The target, a bacterial N-acetyltransferase domain-containing protein: MQGYRISTAFEEMDLDCIHQFISQSYWAKGVPRDTLDKAIRNSFCFGVFTESNQQIAFARLITDKATFAYLADVFVLPDYRGSGISKWLVSEIVSHADLQGLRRMILATRDAHGLYEQYGFKPIEPAENFMQIWNPNVYQGENQ

The starting binder, a nanobody numbered sequentially along its chain: EVQLVESGGGLVQAGGSLRLSCVASGITLGNGLNAWYRQPPGNERDWVATIYGGNISYADSVKGRFTVSRDNAKNTLYLQMNSLEPEDTATYYCWDLVHEIWGQGTLVTVSS

Here is the predicted structure of the unmutated complex.
Amino acid sequence: MQGYRISTAFEEMDLDCIHQFISQSYWAKGVPRDTLDKAIRNSFCFGVFTESNQQIAFARLITDKATFAYLADVFVLPDYRGSGISKWLVSEIVSHADLQGLRRMILATRDAHGLYEQYGFKPIEPAENFMQIWNPNVYQGENQ
Amino acid sequence: EVQLVESGGGLVQAGGSLRLSCVASGITLGNGLNAWYRQPPGNERDWVATIYGGNISYADSVKGRFTVSRDNAKNTLYLQMNSLEPEDTATYYCWDLVHEIWGQGTLVTVSS
């Protein structure tokens, strides 16, 4: 995409930018910096950068690059929305050579179903085959 | 050269049916991600349907009326459009994700 580039190199990720955004997100509000840094180090990450190397979008996959992936923490900074960056980022993820041949790639989304359906994602069926231990308050009480 | 060529568009009355074809040359569609998009006059391109391996997804506005299929022996993607409405009037495009290519489009006009 003109004016932007995608990188999967861990050393290029702007950890401060990523934490500042994700810690205010509805899905990970209050995530500690150390927790997110650990997650990023153990994930396959995609960053979108301007020509001046400012990071403006991110995604990460928890994956063995062989059988399974969980797509998480997808965002585009507000000033860069509406120009097709989200579609481009998702297209690069779904077509990436290291992510082919997976039996399953999953994500959770509150309000972006229309985006992901264009790239082959569907609601899980049957949903009851997926079970969770859920801790919605895991980031509360960090200061107690 | 790598091409996607759509055909089968035309003028049809509301409630009618059309079948669009998209023939690929220079690439093999296989189990890849292919999609149909449409561009209504004076508007942006809207997603219609995607096929990826054995998975098919549809935009809400076309669910139950449109059906995507792919014939790998003919290297052709199809869009069967039933119960057409005037709002379905658009130029229809076929798309291949991996090669990032579009067809030239085929015009569908639905008259009331």

The site spans two helical stretches of the target, Ser91 to Ser95 and Glu117 to Tyr119, plus the loop from Gly120 to Lys122. The binder's CDR3 meets the first stretch and joins CDR1 against target Tyr119. Framework residues touch target Glu117 and Gln118, while CDR2 reaches from Gln118 along the loop.

All structures and outcomes here come from computation, not measurement. Each variant is built from and compared with the reference, the best design so far.

## Variant 1: Y58R

Before Y58R goes on the order sheet, does it hurt binding?

Prediction: No, it is essentially neutral. Binder Tyr58, in CDR2, only grazes target Glu117, and arginine finds no lasting contact, so little seems to be at stake here. The starting design remains the reference.

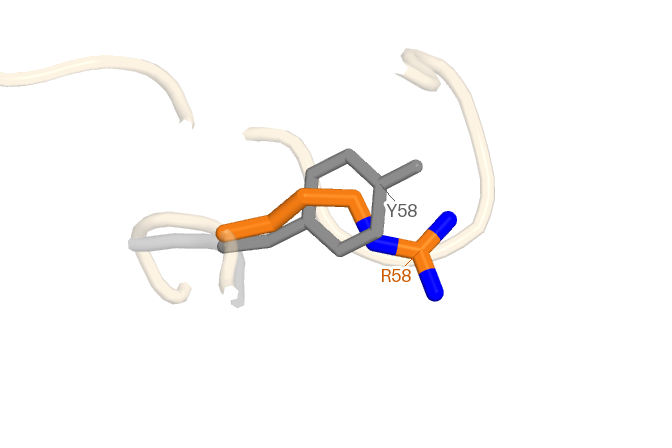
Y58R has no target residue near enough to draw; close-ups show old side chains in gray, new ones in orange and target residues in blue. Only one of the repeated predictions is pictured each time, with dashes for its possible hydrogen bonds; the discussion ignores those that don't recur across predictions.

## Variant 2: Y52N

Does Y52N impair binding to the target?

Prediction: Yes, binding is expected to weaken. Tyr52 in CDR2 rests against target Val94 and Gly120, whereas the asparagine variant cannot be placed with confidence. A small polar amide probably cannot replace the ring's broad packing surface. Tyr52 stays.

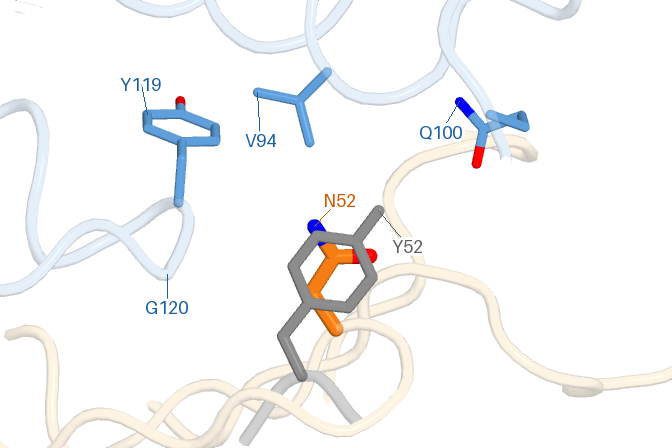
Y52N with target Val94, Gln100, Tyr119 and Gly120.

## Variant 3: E100K

Should we worry that E100K might wreck binding?

Prediction: No, it is expected to enhance it. Glu100 in CDR3 holds a negative charge close to target Glu92, which is also negative. Lysine turns that likely repulsion into a salt bridge. This variant becomes the reference.

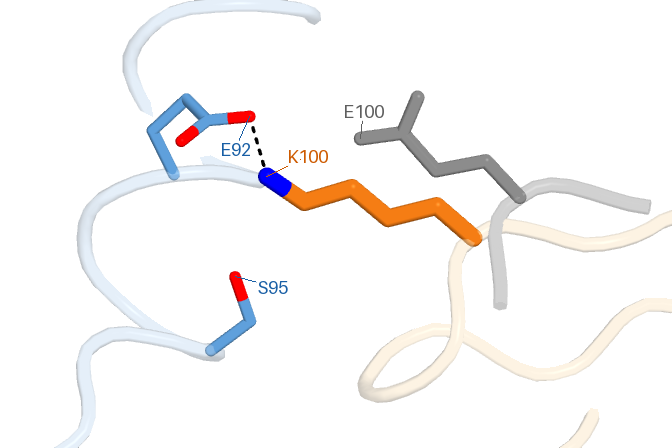
E100K with target Glu92 and Ser95.

## Variant 4: T50R

Is T50R a better binder, a worse one, or equivalent?

Prediction: A far worse binder. Thr50 in CDR2 hydrogen-bonds to the backbone of target Gln118. With arginine, no reliable arrangement of the complex emerges, perhaps because the long, charged side chain has no room so near the target's main chain. Thr50 stays.

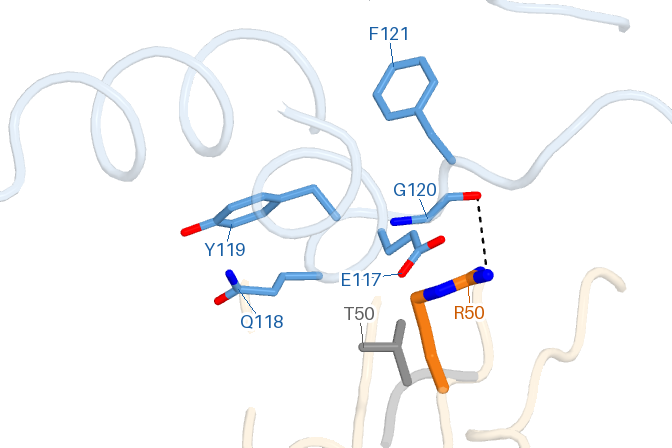
T50R with target residues Glu117 through Phe121.

## Variant 5: K100G

Before we order K100G, does it hurt binding?

Prediction: Yes, modelled binding suffers. Glycine removes the CDR3 side chain that forms the salt bridge with target Glu92 and makes no stable contact itself. This suggests that lysine contributes attraction, beyond relieving the original repulsion. Lys100 is kept.

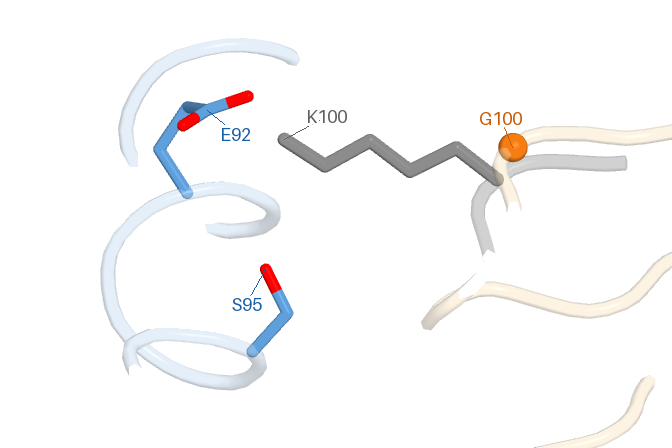
K100G with target Glu92 and Ser95.

## Variant 6: L97H

Does L97H impair this nanobody's binding?

Prediction: Yes, computed binding is impaired. Leu97 in CDR3 lies against target Ser91, Val94 and Ser95. Histidine instead hydrogen-bonds to Ser91 and touches target Tyr119, while binder Tyr52 loses target Val94 and binder Trp95 loses Tyr119. The new bond apparently does not repay the lost packing, so Leu97 stays.

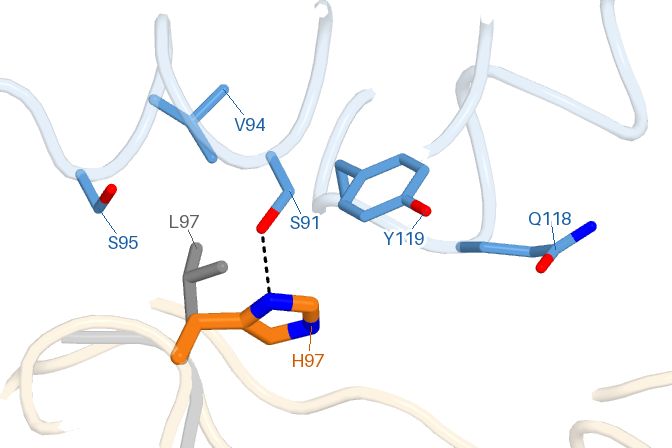
L97H with target Ser91, Val94, Ser95, Gln118 and Tyr119.

## Variant 7: T50Y

Is there reason to fear that T50Y might spoil binding?

Prediction: Yes, binding is expected to worsen greatly. Tyrosine replaces the CDR2 threonine bonded to the backbone of target Gln118, and the binder's placement becomes uncertain. It also carries a hydroxyl, but on a ring that is probably too bulky here. The reference is unchanged.

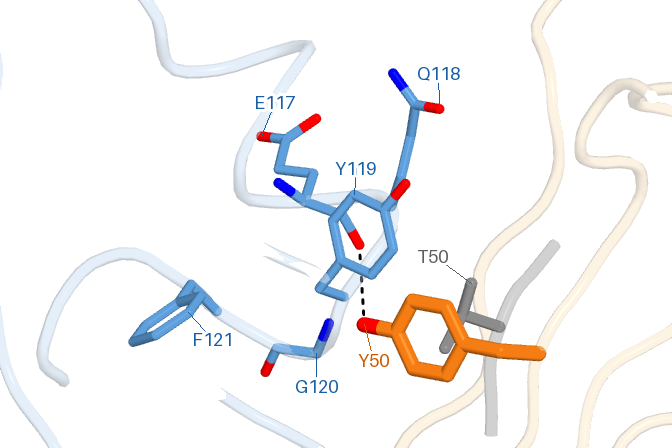
T50Y with target residues Glu117 through Phe121.

## Variant 8: N55Y and I56D

Taken together, do N55Y and I56D give a better, worse or equivalent binder?

Prediction: A worse binder. Both CDR2 positions keep their contacts with target Lys122, packing at 55 and a backbone hydrogen bond at 56, although binder Tyr52 loses target Val94. The local contacts do not explain the decline, and neither substitution can be blamed alone. Both are dropped.

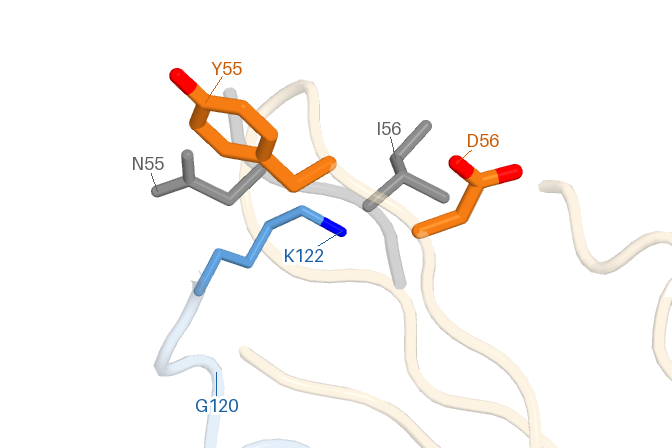
N55Y and I56D with target Gly120 and Lys122.

## Variant 9: Y52R and N55R

Before Y52R and N55R are ordered together, do they hurt binding?

Prediction: Yes, binding is expected to suffer. In the reference, CDR2 residues Tyr52 and Asn55 lean on target Val94 and Lys122, respectively. The double arginine variant has no convincing fit. Positive charges may sit poorly beside a valine and a lysine, though the two effects cannot be separated. Neither is kept.

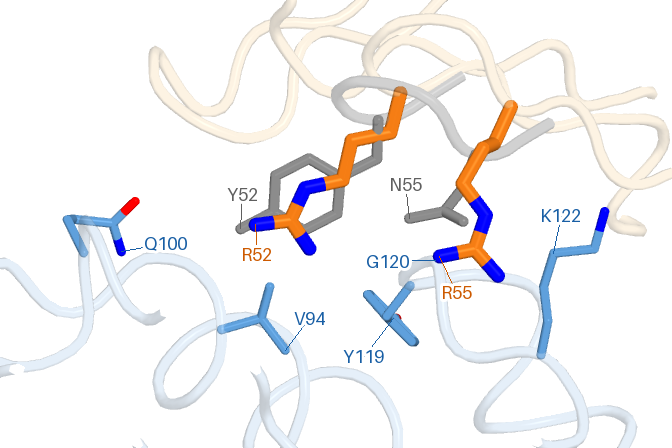
Y52R and N55R with target Val94, Gln100, Tyr119, Gly120 and Lys122.

## Variant 10: N55Q

Does N55Q impair binding?

Prediction: No, modelled binding is left about the same. Glutamine lengthens this CDR2 amide by one carbon and still rests on target Lys122. Binder Tyr52 loses target Val94 here too, so that loss alone need not be costly. The reference keeps Asn55.

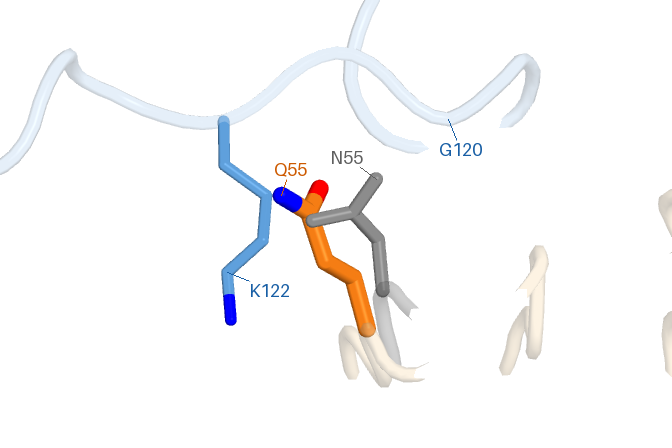
N55Q with target Gly120 and Lys122.

## Variant 11: S57K and L97G

Should we worry about combining S57K with L97G?

Prediction: Yes, computed binding worsens sharply. Ser57 in CDR2 only brushes target Glu117, Phe121 and Lys122, while Leu97 in CDR3 covers target Ser91, Val94 and Ser95. With both changed, the complex is poorly defined. Lost leucine packing, a new positive charge near Lys122, or both could be responsible. Both substitutions are discarded.

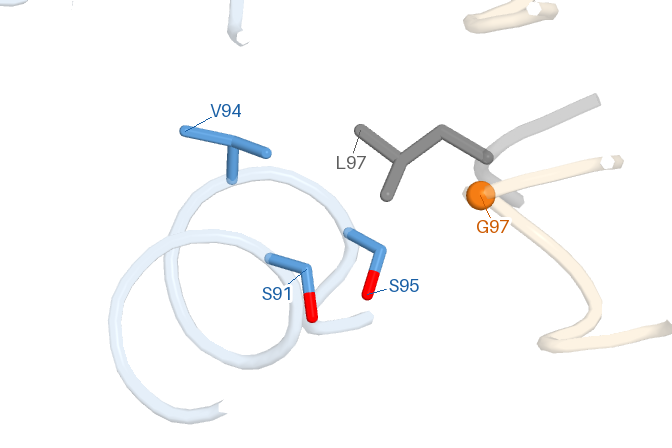
L97G with target Ser91, Val94 and Ser95.

## Variant 12: S57Y

How does S57Y rate: better binder, worse binder, or equivalent?

Prediction: A worse binder. The small CDR2 serine lightly touches target Glu117, Phe121 and Lys122. With tyrosine there is no dependable placement, possibly because the ring crowds this part of the site. The reference stands.

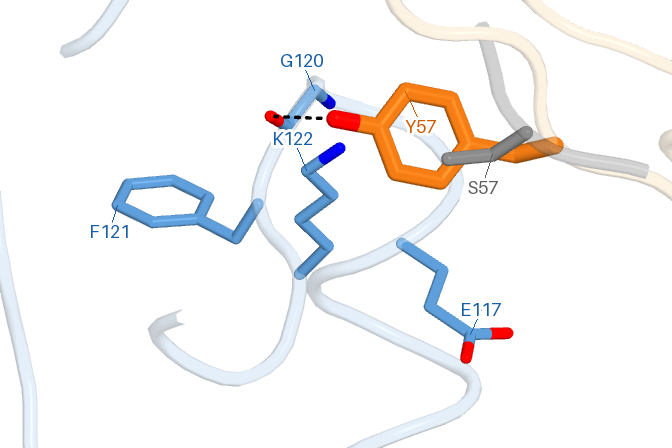
S57Y with target Glu117, Gly120, Phe121 and Lys122.

## Variant 13: T50S

Before T50S goes on the order sheet, does it hurt binding?

Prediction: Yes, modelled binding suffers. Serine preserves the hydrogen bond from CDR2 to the backbone of target Gln118, so the contacts offer no clear explanation. Threonine's extra methyl group may fill space or help orient the hydroxyl. Thr50 stays.

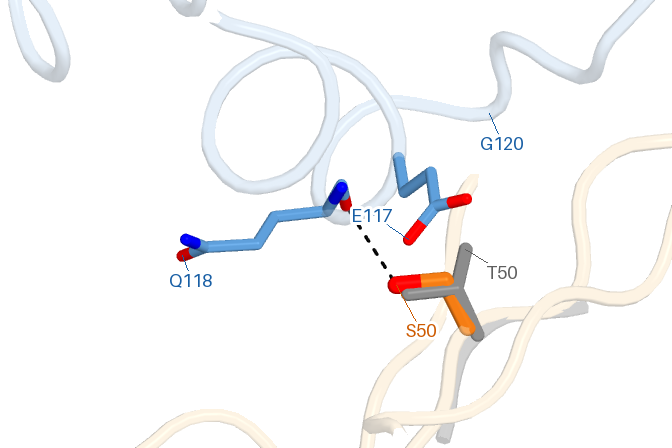
T50S with target Glu117, Gln118 and Gly120.

## Variant 14: N55T

Does N55T impair binding to the target?

Prediction: No, binding is expected to be essentially unchanged. Threonine sits against target Lys122 as asparagine does, suggesting that this CDR2 contact does not require an amide. With no clear gain, Asn55 is retained.

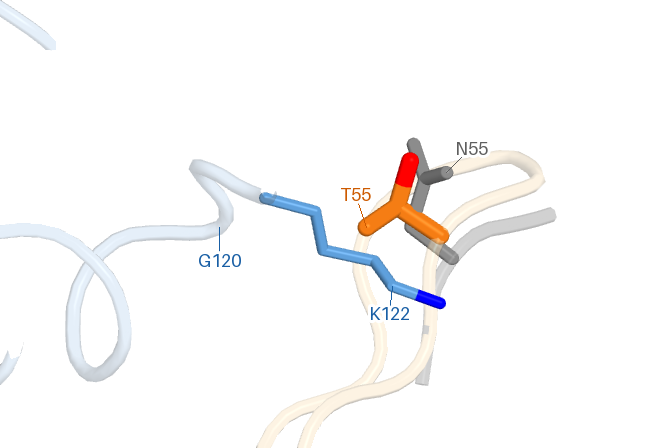
N55T with target Gly120 and Lys122.

## Variant 15: S57N

Should we be concerned that S57N might wreck binding?

Prediction: No, computed binding improves. Where serine makes only glancing contact, Asn57 in CDR2 hydrogen-bonds to the backbone of target Glu117 and Phe121 and nestles against Glu117. Its amide seems to have the reach that serine lacks. Binder Ile56 loses its backbone hydrogen bond to target Lys122, yet this variant becomes the reference.

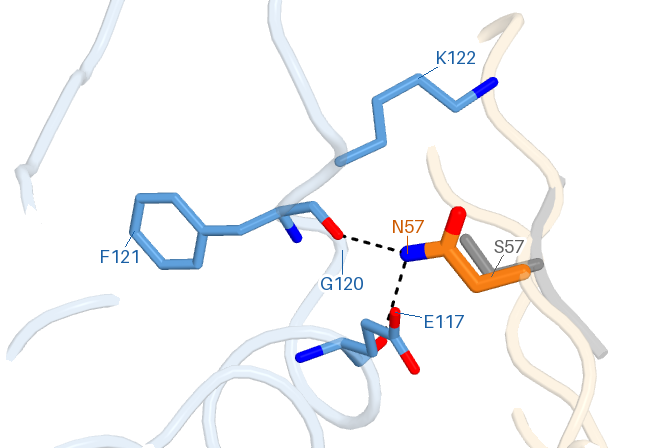
S57N with target Glu117, Gly120, Phe121 and Lys122.

## Variant 16: L33S

Is L33S a better binder, a worse one, or equivalent?

Prediction: A worse binder. Leu33 in CDR1 presses against target Tyr119, which serine scarcely reaches, and binder Trp95 also loses its packing there. Binder Asn55 gains a hydrogen bond to the backbone of target Gly120, but this apparently cannot replace the hydrophobic cover around Tyr119. Leu33 stays.

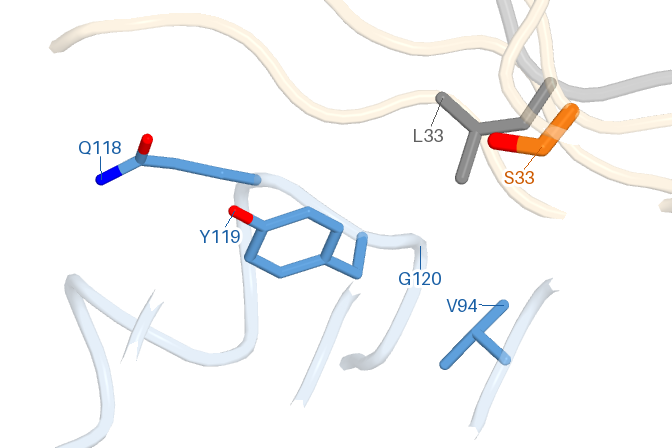
L33S with target Val94, Gln118, Tyr119 and Gly120.

## Variant 17: I56T and V98Y

Before we order I56T with V98Y, does the pair hurt binding?

Prediction: No, it is expected to help. Ile56 in CDR2 hardly touches target Lys122, whereas Thr56 restores the hydrogen bond from the binder's backbone to that residue. In CDR3, Val98 has no persistent contact, and Tyr98 just skims target Ser95 and Gln100. The restored bond may contribute, but neither substitution is tested alone. Both enter the reference.

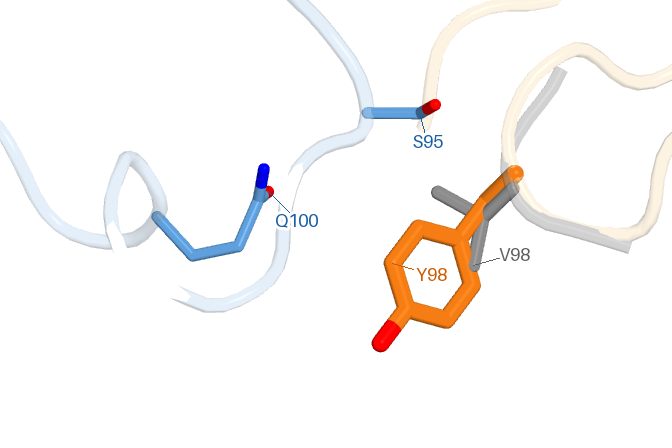
V98Y with target Ser95 and Gln100.

## Variant 18: N57S and L97H

Do N57S and L97H together impair binding?

Prediction: Yes, modelled binding is severely impaired. The pair removes the CDR2 amide bonded to the backbone of target Glu117 and Phe121, along with the CDR3 leucine lying against target Ser91, Val94, Ser95 and Tyr119. No trustworthy placement remains. Serine at 57 and histidine at 97 each fare worse in earlier single comparisons, so both probably contribute. Neither is kept.

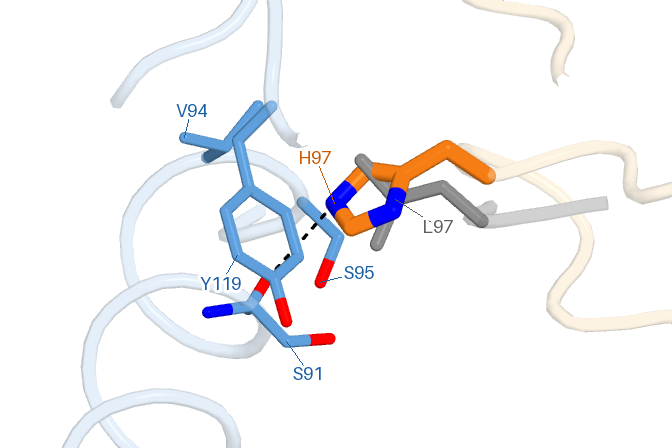
L97H with target Ser91, Val94, Ser95 and Tyr119.

## What the target wants

The best design overall carries I56T, S57N, V98Y and E100K: EVQLVESGGGLVQAGGSLRLSCVASGITLGNGLNAWYRQPPGNERDWVATIYGGNTNYADSVKGRFTVSRDNAKNTLYLQMNSLEPEDTATYYCWDLYHKIWGQGTLVTVSS

It is predicted to bind far better than the starting design, though confidence in its modelled interface is moderate.

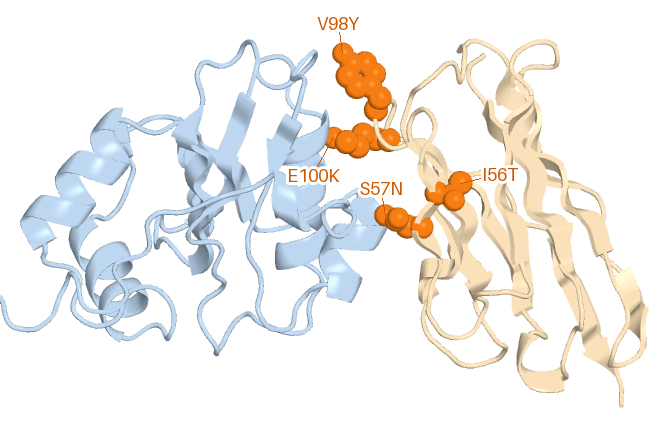
The final complex, with the target in pale blue, the binder in pale orange and side chains that differ from the start as orange spheres.

The predictions favor hydrophobic packing against the target's helices: binder Leu97 on target Ser91, Val94, Ser95 and Tyr119, and binder Leu33 on Tyr119. The polar replacements tried at these positions fare worse, even when a hydrogen bond is gained. Tyrosine is likewise preferred to asparagine at binder position 52, beside target Gly120. Opposite target Glu92, a positive lysine at binder position 100 outperforms both glutamate and glycine.

Along the target's backbone from Glu117 to Phe121, the predictions favor compact polar side chains of a particular size: threonine at binder position 50 and asparagine at 57. Serine does less well at both, and the results argue against bulk, whether tyrosine at either position or arginine at 50.

Binder Thr56 and Tyr98 are supported only as a pair. The binder's Tyr37, Trp47 and Trp95 also carry the interface around target Glu117 to Tyr119, though no variant tests them. The predictions leave most freedom at binder position 55, which accepts glutamine or threonine, and at 58, which tolerates arginine.